Biochemist: What kind of surface does the binder cover?

Structural biologist: A largely helical face of an XRE family transcriptional regulator, with both polar and hydrophobic side chains. The binder is a nanobody. Every structure and outcome here comes from computer prediction, with no assay behind it.

Biochemist: The target sequence is MDIKRIWETAGLKQRNEMLTLIVMDGVSYPTAYSWRNGTRRPKPLYQENIRNYVKDVFGIDATVNELFPEKG

The starting nanobody, our first baseline, is QVKLEESGGGLVQAGGSLRLSCAASERLFDTDFMAWFRQAPGAEREFVAVIAWGSDFTYYADSVKGRFTISRDNAKVTVYLQMNNLKREDTAVYFCAVVAVRNPGGEPGAKFYWGQGTQVTVSS

Modelled complex:
């Protein structure tokens, strides 16, 4: 399950928690939103952080490649 | 708009403990978060810990897990950071932050309010 789908199925509380963790890394809200929508891909360092946040907030242990698949 | 006042910083020997406090000037909403960041000399400000204002959600940077504990007192509008087993690497100015989370149009947005910082120095 990729990050966009995880976010789309999340409740508002989980979305707020996830957004807060991402912006704590110094990422702007527009940048965090672009990652959620698939408009931009995060740099590799942020990908691993987001993987950890997804595990801790959603209980989903997805790989980086599952969360951020390459374009077809 | 929200003013933050940190206290409890100081000089401590490695292995020691300190407790930081941060009081906010206004009530916070259940959707808000309070957080601690730190900045060592010559480094960028880095995340330390966060607590949700309206729930038991907490999160810690890997470098402090098991040693630091974030807590809150809603009546005093205050967040605390209990720092145990302090190391030289923990030397920094510690900043309190409020993360005000708003949901205009059903999508969350966040704004940060920062304190002025309190110095923590860990000596050998």
């Amino acid at each position: 399950m990729d990050i966009k789908r995880i976010w789309e199925t999340a409740g508002l509380k989980q979305r707020n928690e996830m957004l807060t963790l991402i912006v704590m890394d110094g990422v702007s809200y527009p940048t965090a939103y672009s990652w959620r929508n698939g408009t931009r891909r995060p740099k590799p360092l942020y990908q691993e952080n987001i993987r950890n946040y997804v595990k801790d907030v959603f209980g989903i242990d997805a790989t980086v490649n599952e969360l951020f698949p390459e374009k077809g | 708009q929200v003013k933050l006042e940190e206290s409890g910083g100081g000089l401590v020997q490695a292995g020691g403990s300190l407790r930081l406090s941060c009081a906010a000037s206004e009530r916070l909403f259940d959707t808000d978060f309070m957080a601690w960041f730190r900045q060592a000399p010559g480094a960028e400000r880095e995340f330390v810990a966060v607590i949700a204002w309206g729930s038991d959600f907490t999160y810690y940077a890997d470098s402090v897990k098991g040693r630091f504990t974030i807590s809150r007192d809603n009546a005093k509008v205050t967040v605390y950071l209990q720092m145990n087993n302090l190391k030289r690497e923990d030397t920094a100015v510690y900043f309190c932050a409020v993360v005000a989370v708003r949901n205009p149009g059903g999508e969350p947005g966040a704004k940060f309010y920062w304190g002025q910082g309190t110095q923590v120095t860990v000596s050998s």

Good or bad for binding: tyrosine in place of the nanobody's Phe57, in CDR2?

Structural biologist: Bad, by prediction. Tyrosine adds a hydroxyl to the ring, but neither version docks convincingly, so contacts can't explain the drop.

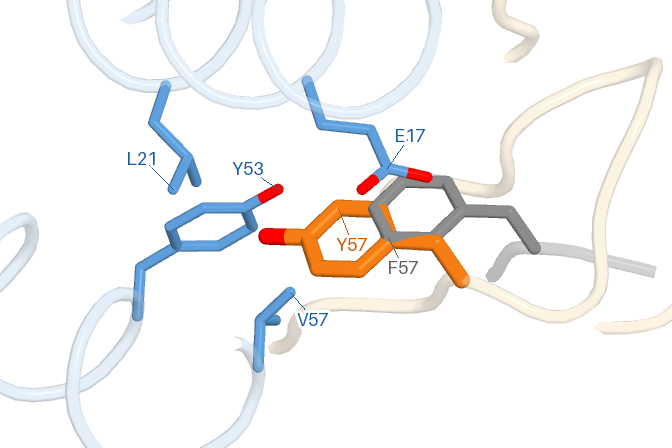
Tyrosine in place of Phe57 near target Glu17, Leu21, Tyr53 and Val57, with the old side chain gray, the new one orange and target residues blue. Only one of the repeated predictions is pictured each time, with dashes for its possible hydrogen bonds; the text goes by what most predictions agree on, which may be fewer bonds.

Biochemist: Does methionine in place of Phe57 weaken binding?

Structural biologist: Yes, it is predicted to. A flexible chain replaces the ring, again with no reliable pose to interpret.

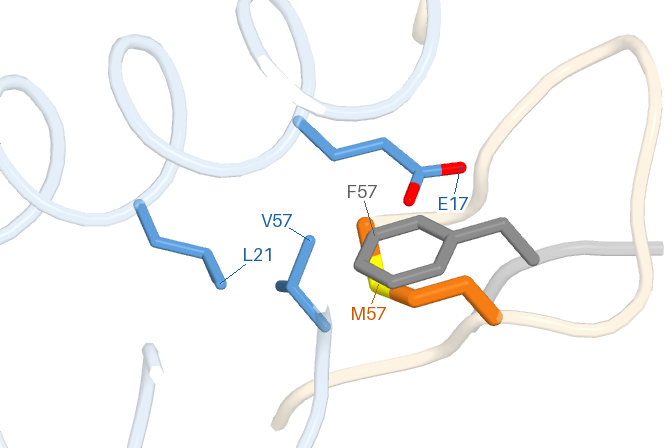
Methionine in place of Phe57, with target Glu17, Leu21 and Val57.

Biochemist: Up, down, or flat: binding with proline in place of Val99 and isoleucine in place of Phe112, both in CDR3?

Structural biologist: Down, computationally. Proline restricts the backbone and isoleucine removes an aromatic ring, but the docking remains too uncertain to say why it suffers. The starting design stays the baseline.

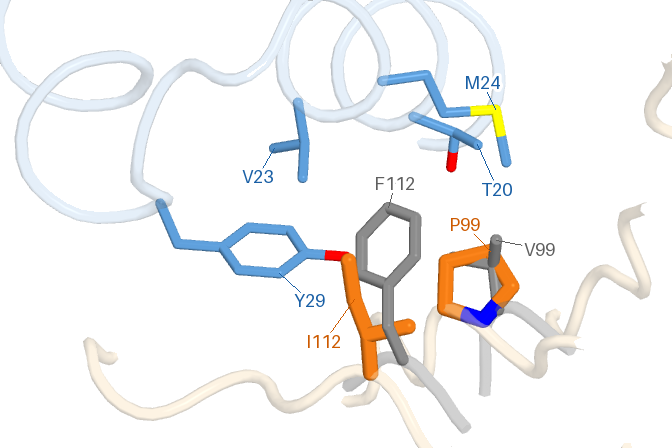
Proline in place of Val99 and isoleucine in place of Phe112, with target Thr20, Val23, Met24 and Tyr29.

Biochemist: Assess asparagine in place of Thr31, in CDR1, with leucine in place of Ala110, in CDR3. Gain or loss?

Structural biologist: A predicted gain in affinity, and both carry forward. A credible pose appears, with Leu110 nestled against the target's Leu19, Thr20 and Val23, while Asn31 only grazes target Asn16. Leucine plausibly fills a hydrophobic patch beyond alanine's reach, though this round can't divide the credit.

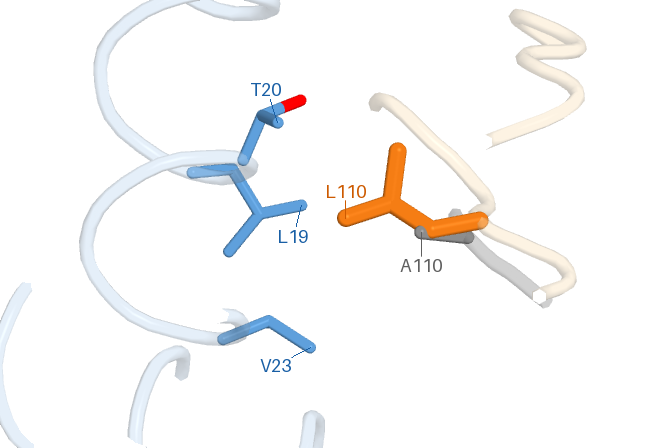
Leucine in place of Ala110, with target Leu19, Thr20 and Val23.

Biochemist: Glutamine in place of Gly109, in CDR3: keep or toss?

Structural biologist: Keep; predicted binding improves, and it joins the baseline. Glycine has no consistent contact, and glutamine just brushes the target's Tyr29. That hardly explains the gain, though replacing glycine may steady the loop.

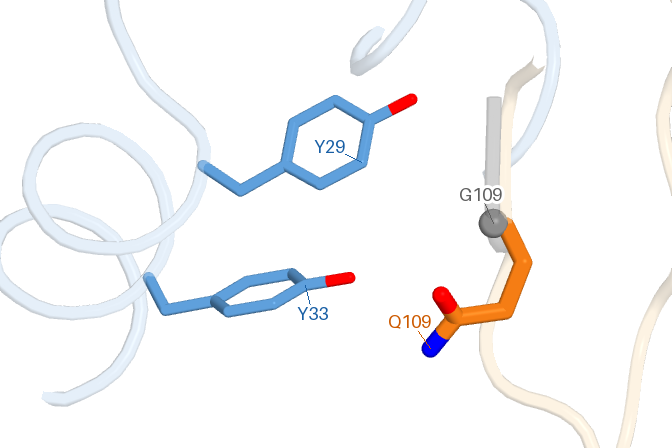
Glutamine in place of Gly109, with target Tyr29 and Tyr33.

Biochemist: Good or bad: glutamate in place of Leu110?

Structural biologist: Very bad for modelled binding. In the baseline, leucine lies against the target's Leu19, Thr20, Val23 and Tyr29, and its backbone hydrogen-bonds to Tyr29. With glutamate the docking becomes unreliable, probably because burying a charge among those side chains is costly.

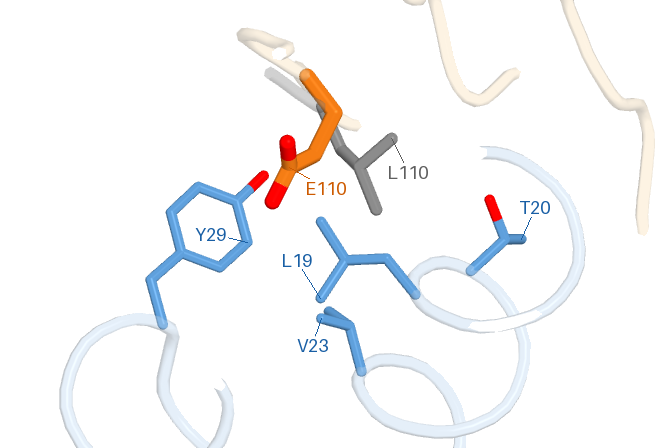
Glutamate in place of Leu110, overlaid on the baseline pose, with target Leu19, Thr20, Val23 and Tyr29.

Biochemist: Does binding weaken with leucine in place of Phe33, in CDR1, and phenylalanine in place of Tyr59, in CDR2?

Structural biologist: Yes, in the prediction. Phe33 covers the target's Asn16, Glu17 and Thr20; leucine retains only Thr20, which the nanobody's Val99 now also touches. Phe59 keeps tyrosine's contacts with target Leu21, Tyr53 and Asp56. The reduced coverage at 33 is a suspect, but the missing hydroxyl could matter too.

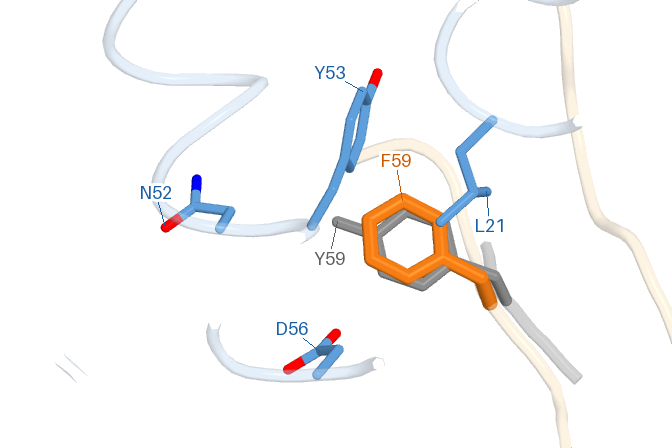
Phenylalanine in place of Tyr59, with target Leu21, Asn52, Tyr53 and Asp56.

Biochemist: Up, down, or flat with tryptophan in place of Tyr59?

Structural biologist: Sharply down, as modelled. Tryptophan still meets the target's Leu21 and Tyr53 but trades Asp56 for Asn52. The nanobody's Phe57 moves from target Val57 to Tyr53, and Gln109 settles against target Tyr29. Meanwhile, backbone hydrogen bonds vanish from Gly106 to target Arg15 and from Leu110 to Tyr29. The bulkier ring seems to disturb the fit as far away as CDR3.

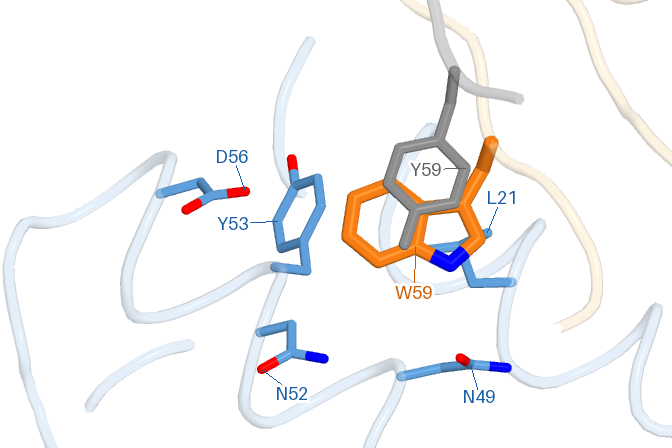
Tryptophan in place of Tyr59, with target Leu21, Asn49, Asn52, Tyr53 and Asp56.

Biochemist: Assess leucine in place of Phe33 with methionine in place of Tyr59.

Structural biologist: Predicted to lose a lot of affinity. The pose shifts: Leu33 meets the target's Asn16, Leu19 and Thr20, while Met59 leaves tyrosine's partners for Thr20. In CDR3, Asn103 lets go of target Leu12 and Asn16, and Gly106 of Arg15. Since Leu33 costs less alongside Phe59, a ring at 59 probably helps position the nanobody.

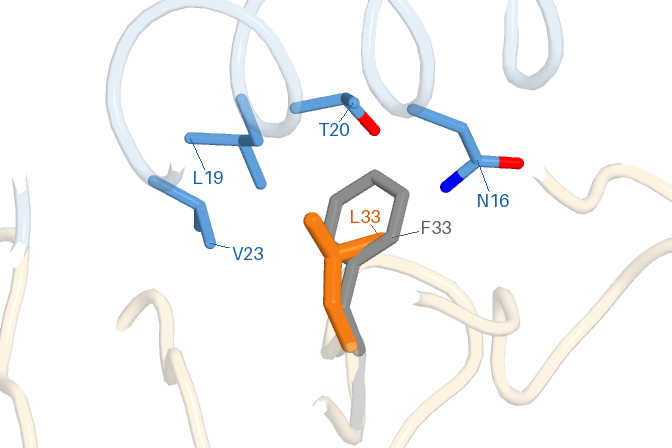
Leucine in place of Phe33, with the baseline nanobody overlaid on the new pose, and target Asn16, Leu19, Thr20 and Val23.

Biochemist: Lysine in place of Phe57 with histidine in place of Leu110: keep or toss?

Structural biologist: Toss; computed binding is much worse. Phe57 normally rests on the target's Glu17, Leu21 and Val57, and Leu110 on its hydrophobic patch. Both become more polar and no dependable pose remains. Either substitution could be responsible.

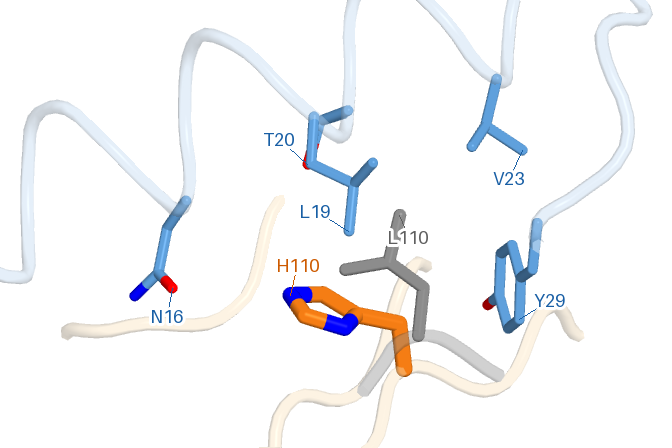
Histidine in place of Leu110, overlaid on the baseline pose, with target Asn16, Leu19, Thr20, Val23 and Tyr29.

Biochemist: Good or bad: alanine back in place of Leu110?

Structural biologist: Bad, by prediction. Alanine keeps the backbone hydrogen bond to the target's Tyr29 but gives up leucine's packing, and Gly106 loses its bond to target Arg15. This isolates the leucine side chain as a contributor. Alanine costs less than glutamate, suggesting that an underfilled patch is more tolerable than a charge there.

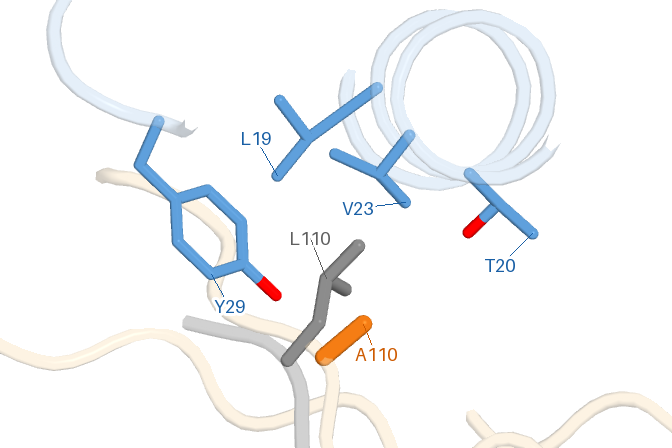
Alanine in place of Leu110, with target Leu19, Thr20, Val23 and Tyr29.

Biochemist: Does glutamine in place of Asn103, in CDR3, weaken binding?

Structural biologist: Yes, severely, in the model. Both touch the target's Leu12, but only asparagine hydrogen-bonds to Asn16. The nanobody's Ala35, Gly106 and Pro108 also lose contact with target Met24, Arg15 and Trp7, respectively. One extra methylene apparently misplaces the amide, and the disturbance spreads.

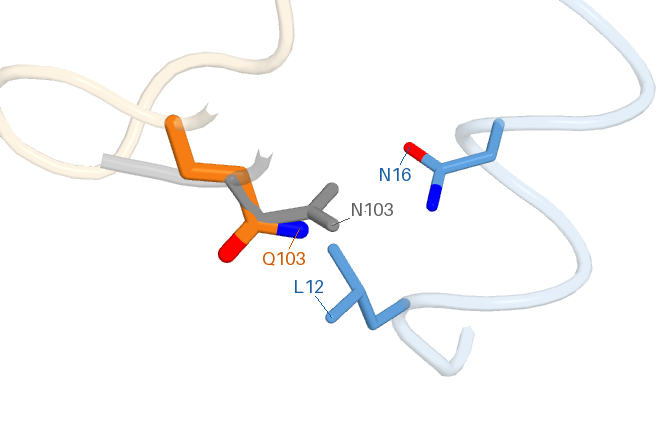
Glutamine in place of Asn103, with target Leu12 and Asn16.

Biochemist: Up, down, or flat with glycine in place of Glu107, in CDR3?

Structural biologist: Far down, computationally. Glutamate forms a salt bridge with the target's Arg36, and with glycine the pose is no longer trustworthy. Losing the charge pair is a likely cause, perhaps compounded by a floppier loop.

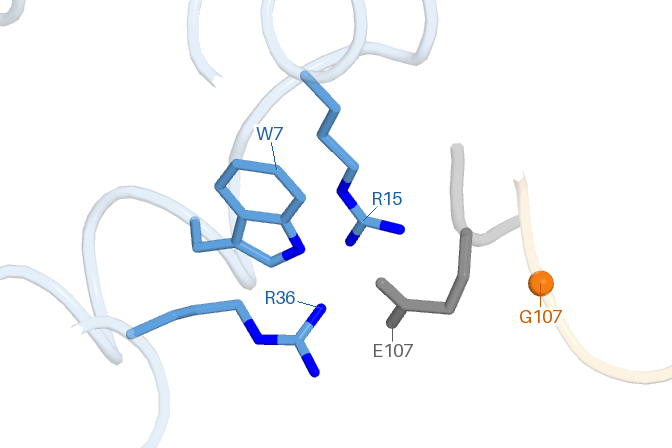
Glycine in place of Glu107, overlaid on the baseline pose, with target Trp7, Arg15 and Arg36.

Biochemist: Assess aspartate in place of Ser55, in CDR2, with tryptophan in place of Tyr59.

Structural biologist: A large predicted loss of affinity, with no convincing docking. Ser55 only skims the target's Lys13 and Glu17, so aspartate could meet attraction or repulsion. Trp59 is already very costly alone, which leaves aspartate's part unclear.

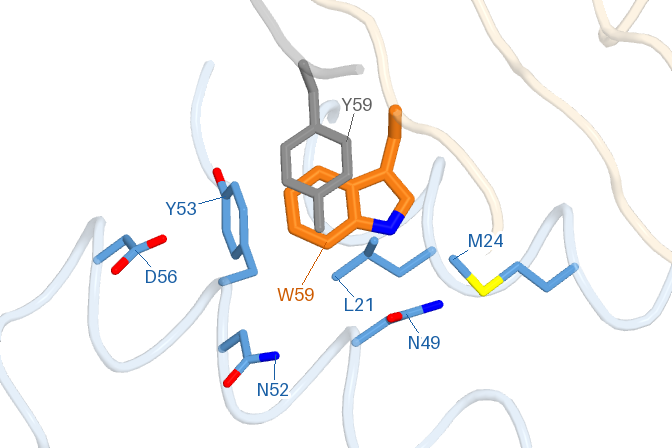
Tryptophan in place of Tyr59, with target Leu21, Met24, Asn49, Asn52, Tyr53 and Asp56.

Biochemist: Aspartate in place of Ser55 with leucine in place of Pro108, in CDR3: keep or toss?

Structural biologist: Toss; predicted binding falls steeply and the pose becomes uncertain. Pro108 sits among the target's Trp7, Arg15, Asn16 and Leu19, with a backbone hydrogen bond to target Tyr33. Leucine may lack the compact rigidity needed there, but Asp55 could share the blame.

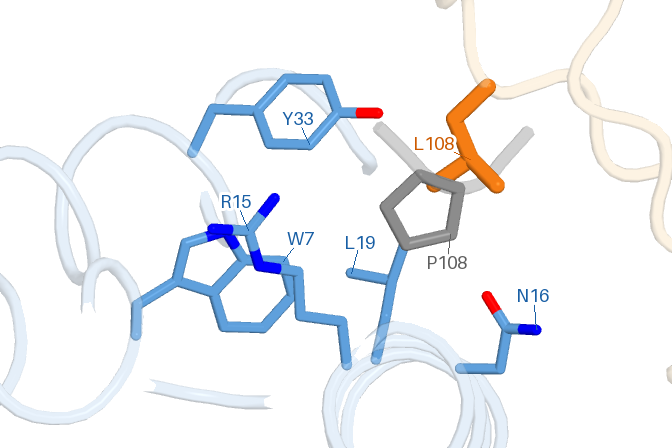
Leucine in place of Pro108, overlaid on the baseline pose, with target Trp7, Arg15, Asn16, Leu19 and Tyr33.

Biochemist: Good or bad: glutamate in place of Gly106, in CDR3, with asparagine in place of Leu110?

Structural biologist: Very bad, as modelled. Glu106 gives up glycine's backbone bond to the target's Arg15 and merely grazes Arg36. Asn110 hydrogen-bonds to target Thr20 and Tyr29 but leaves Leu19 and Val23. The nanobody's Tyr59 gains a hydrogen bond to target Asp56, and Glu107 meets target Tyr33, yet Val101 and Asn103 release target Asn16, and Asn103 also leaves Leu12. The new polar contacts apparently can't repay those losses.

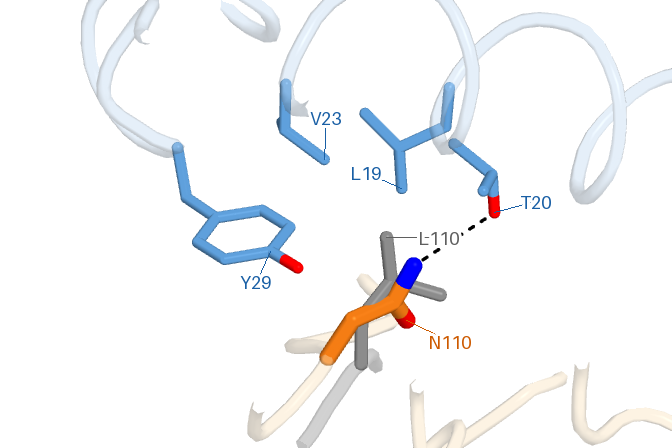
Asparagine in place of Leu110, with target Leu19, Thr20, Val23 and Tyr29.

Biochemist: Does binding weaken with alanine in place of Val50, in CDR2, and arginine in place of Gly106?

Structural biologist: Yes, greatly, by prediction, and no reliable pose survives. Val50 leans on the target's Met24, which alanine may not reach. Arginine puts bulk and positive charge where glycine's backbone binds target Arg15. Either could do harm.

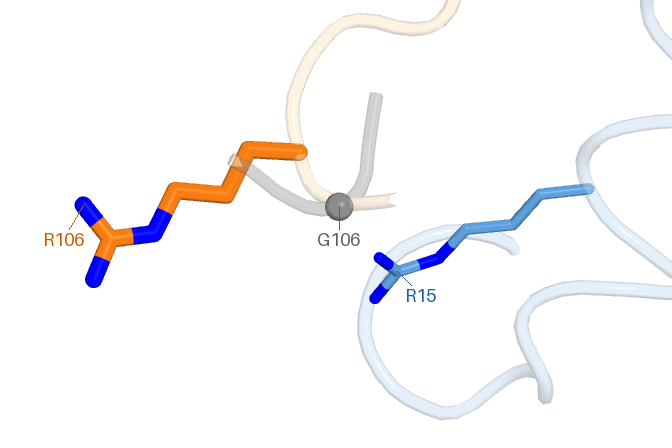
Arginine in place of Gly106, with target Arg15.

Biochemist: Up, down, or flat with tryptophan in place of Phe57 and valine in place of Ala100, in CDR3?

Structural biologist: Up, in the prediction, and both enter the baseline. Trp57 keeps phenylalanine's packing on the target's Glu17 and Leu21, drops Val57, and adds a hydrogen bond to Asp56, presumably through its ring NH. Neither residue at 100 contacts the target consistently. Tryptophan offers the visible explanation, but valine might help by shaping the loop.

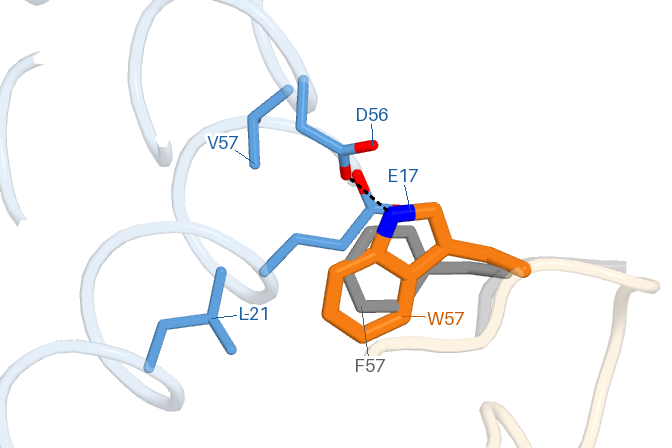
Tryptophan in place of Phe57, with target Glu17, Leu21, Asp56 and Val57.

Biochemist: Which design is best overall?

Structural biologist: That one, carrying Asn31, Trp57, Val100, Gln109 and Leu110. It is predicted to bind far better than the start, with a confidently modelled interface. Its sequence is QVKLEESGGGLVQAGGSLRLSCAASERLFDNDFMAWFRQAPGAEREFVAVIAWGSDWTYYADSVKGRFTISRDNAKVTVYLQMNNLKREDTAVYFCAVVVVRNPGGEPQLKFYWGQGTQVTVSS

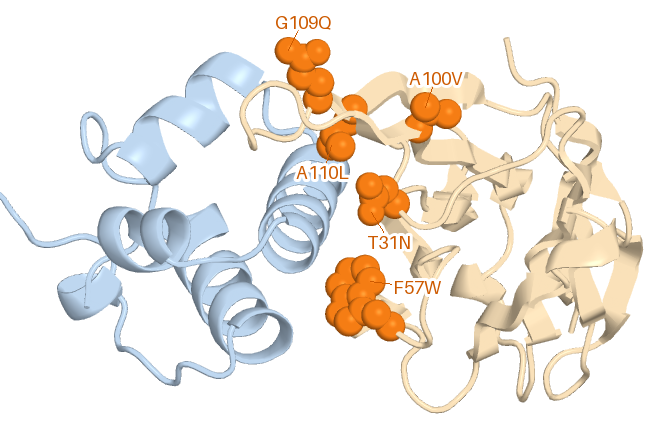
The final complex, with the target pale blue, the nanobody pale orange and side chains that differ from the start as orange spheres.

Biochemist: So what does this target want from a binder?

Structural biologist: The predictions favor a closely fitted CDR3. They want hydrophobic leucine at 110, against the target's Leu19, Thr20, Val23 and Tyr29, with glutamine beside it at 109. They want asparagine's short amide at 103 for target Asn16, and glutamate at 107, which in the final model pairs with target Arg15 and Arg36 and hydrogen-bonds to Trp7. Gly106 and Pro108 supply backbone hydrogen bonds and look worth preserving, though neither is replaced alone.

Elsewhere they favor aromatics: Phe33 over target Asn16, Glu17 and Thr20, Tyr59 against target Leu21, Tyr53 and Asp56, and Trp57, at least alongside Val100. The nanobody's Ala35, Val50, Phe112 and framework residues Phe37 and Phe47 give target Met24 a hydrophobic cradle.

They disfavor a charged or undersized side chain at 110, and probably a polar one, as well as a longer amide at 103, glycine at 107 and tryptophan at 59. Extra bulk or new hydrogen bonds seem a poor trade whenever they loosen CDR3's hold on the target's Arg15 and Asn16.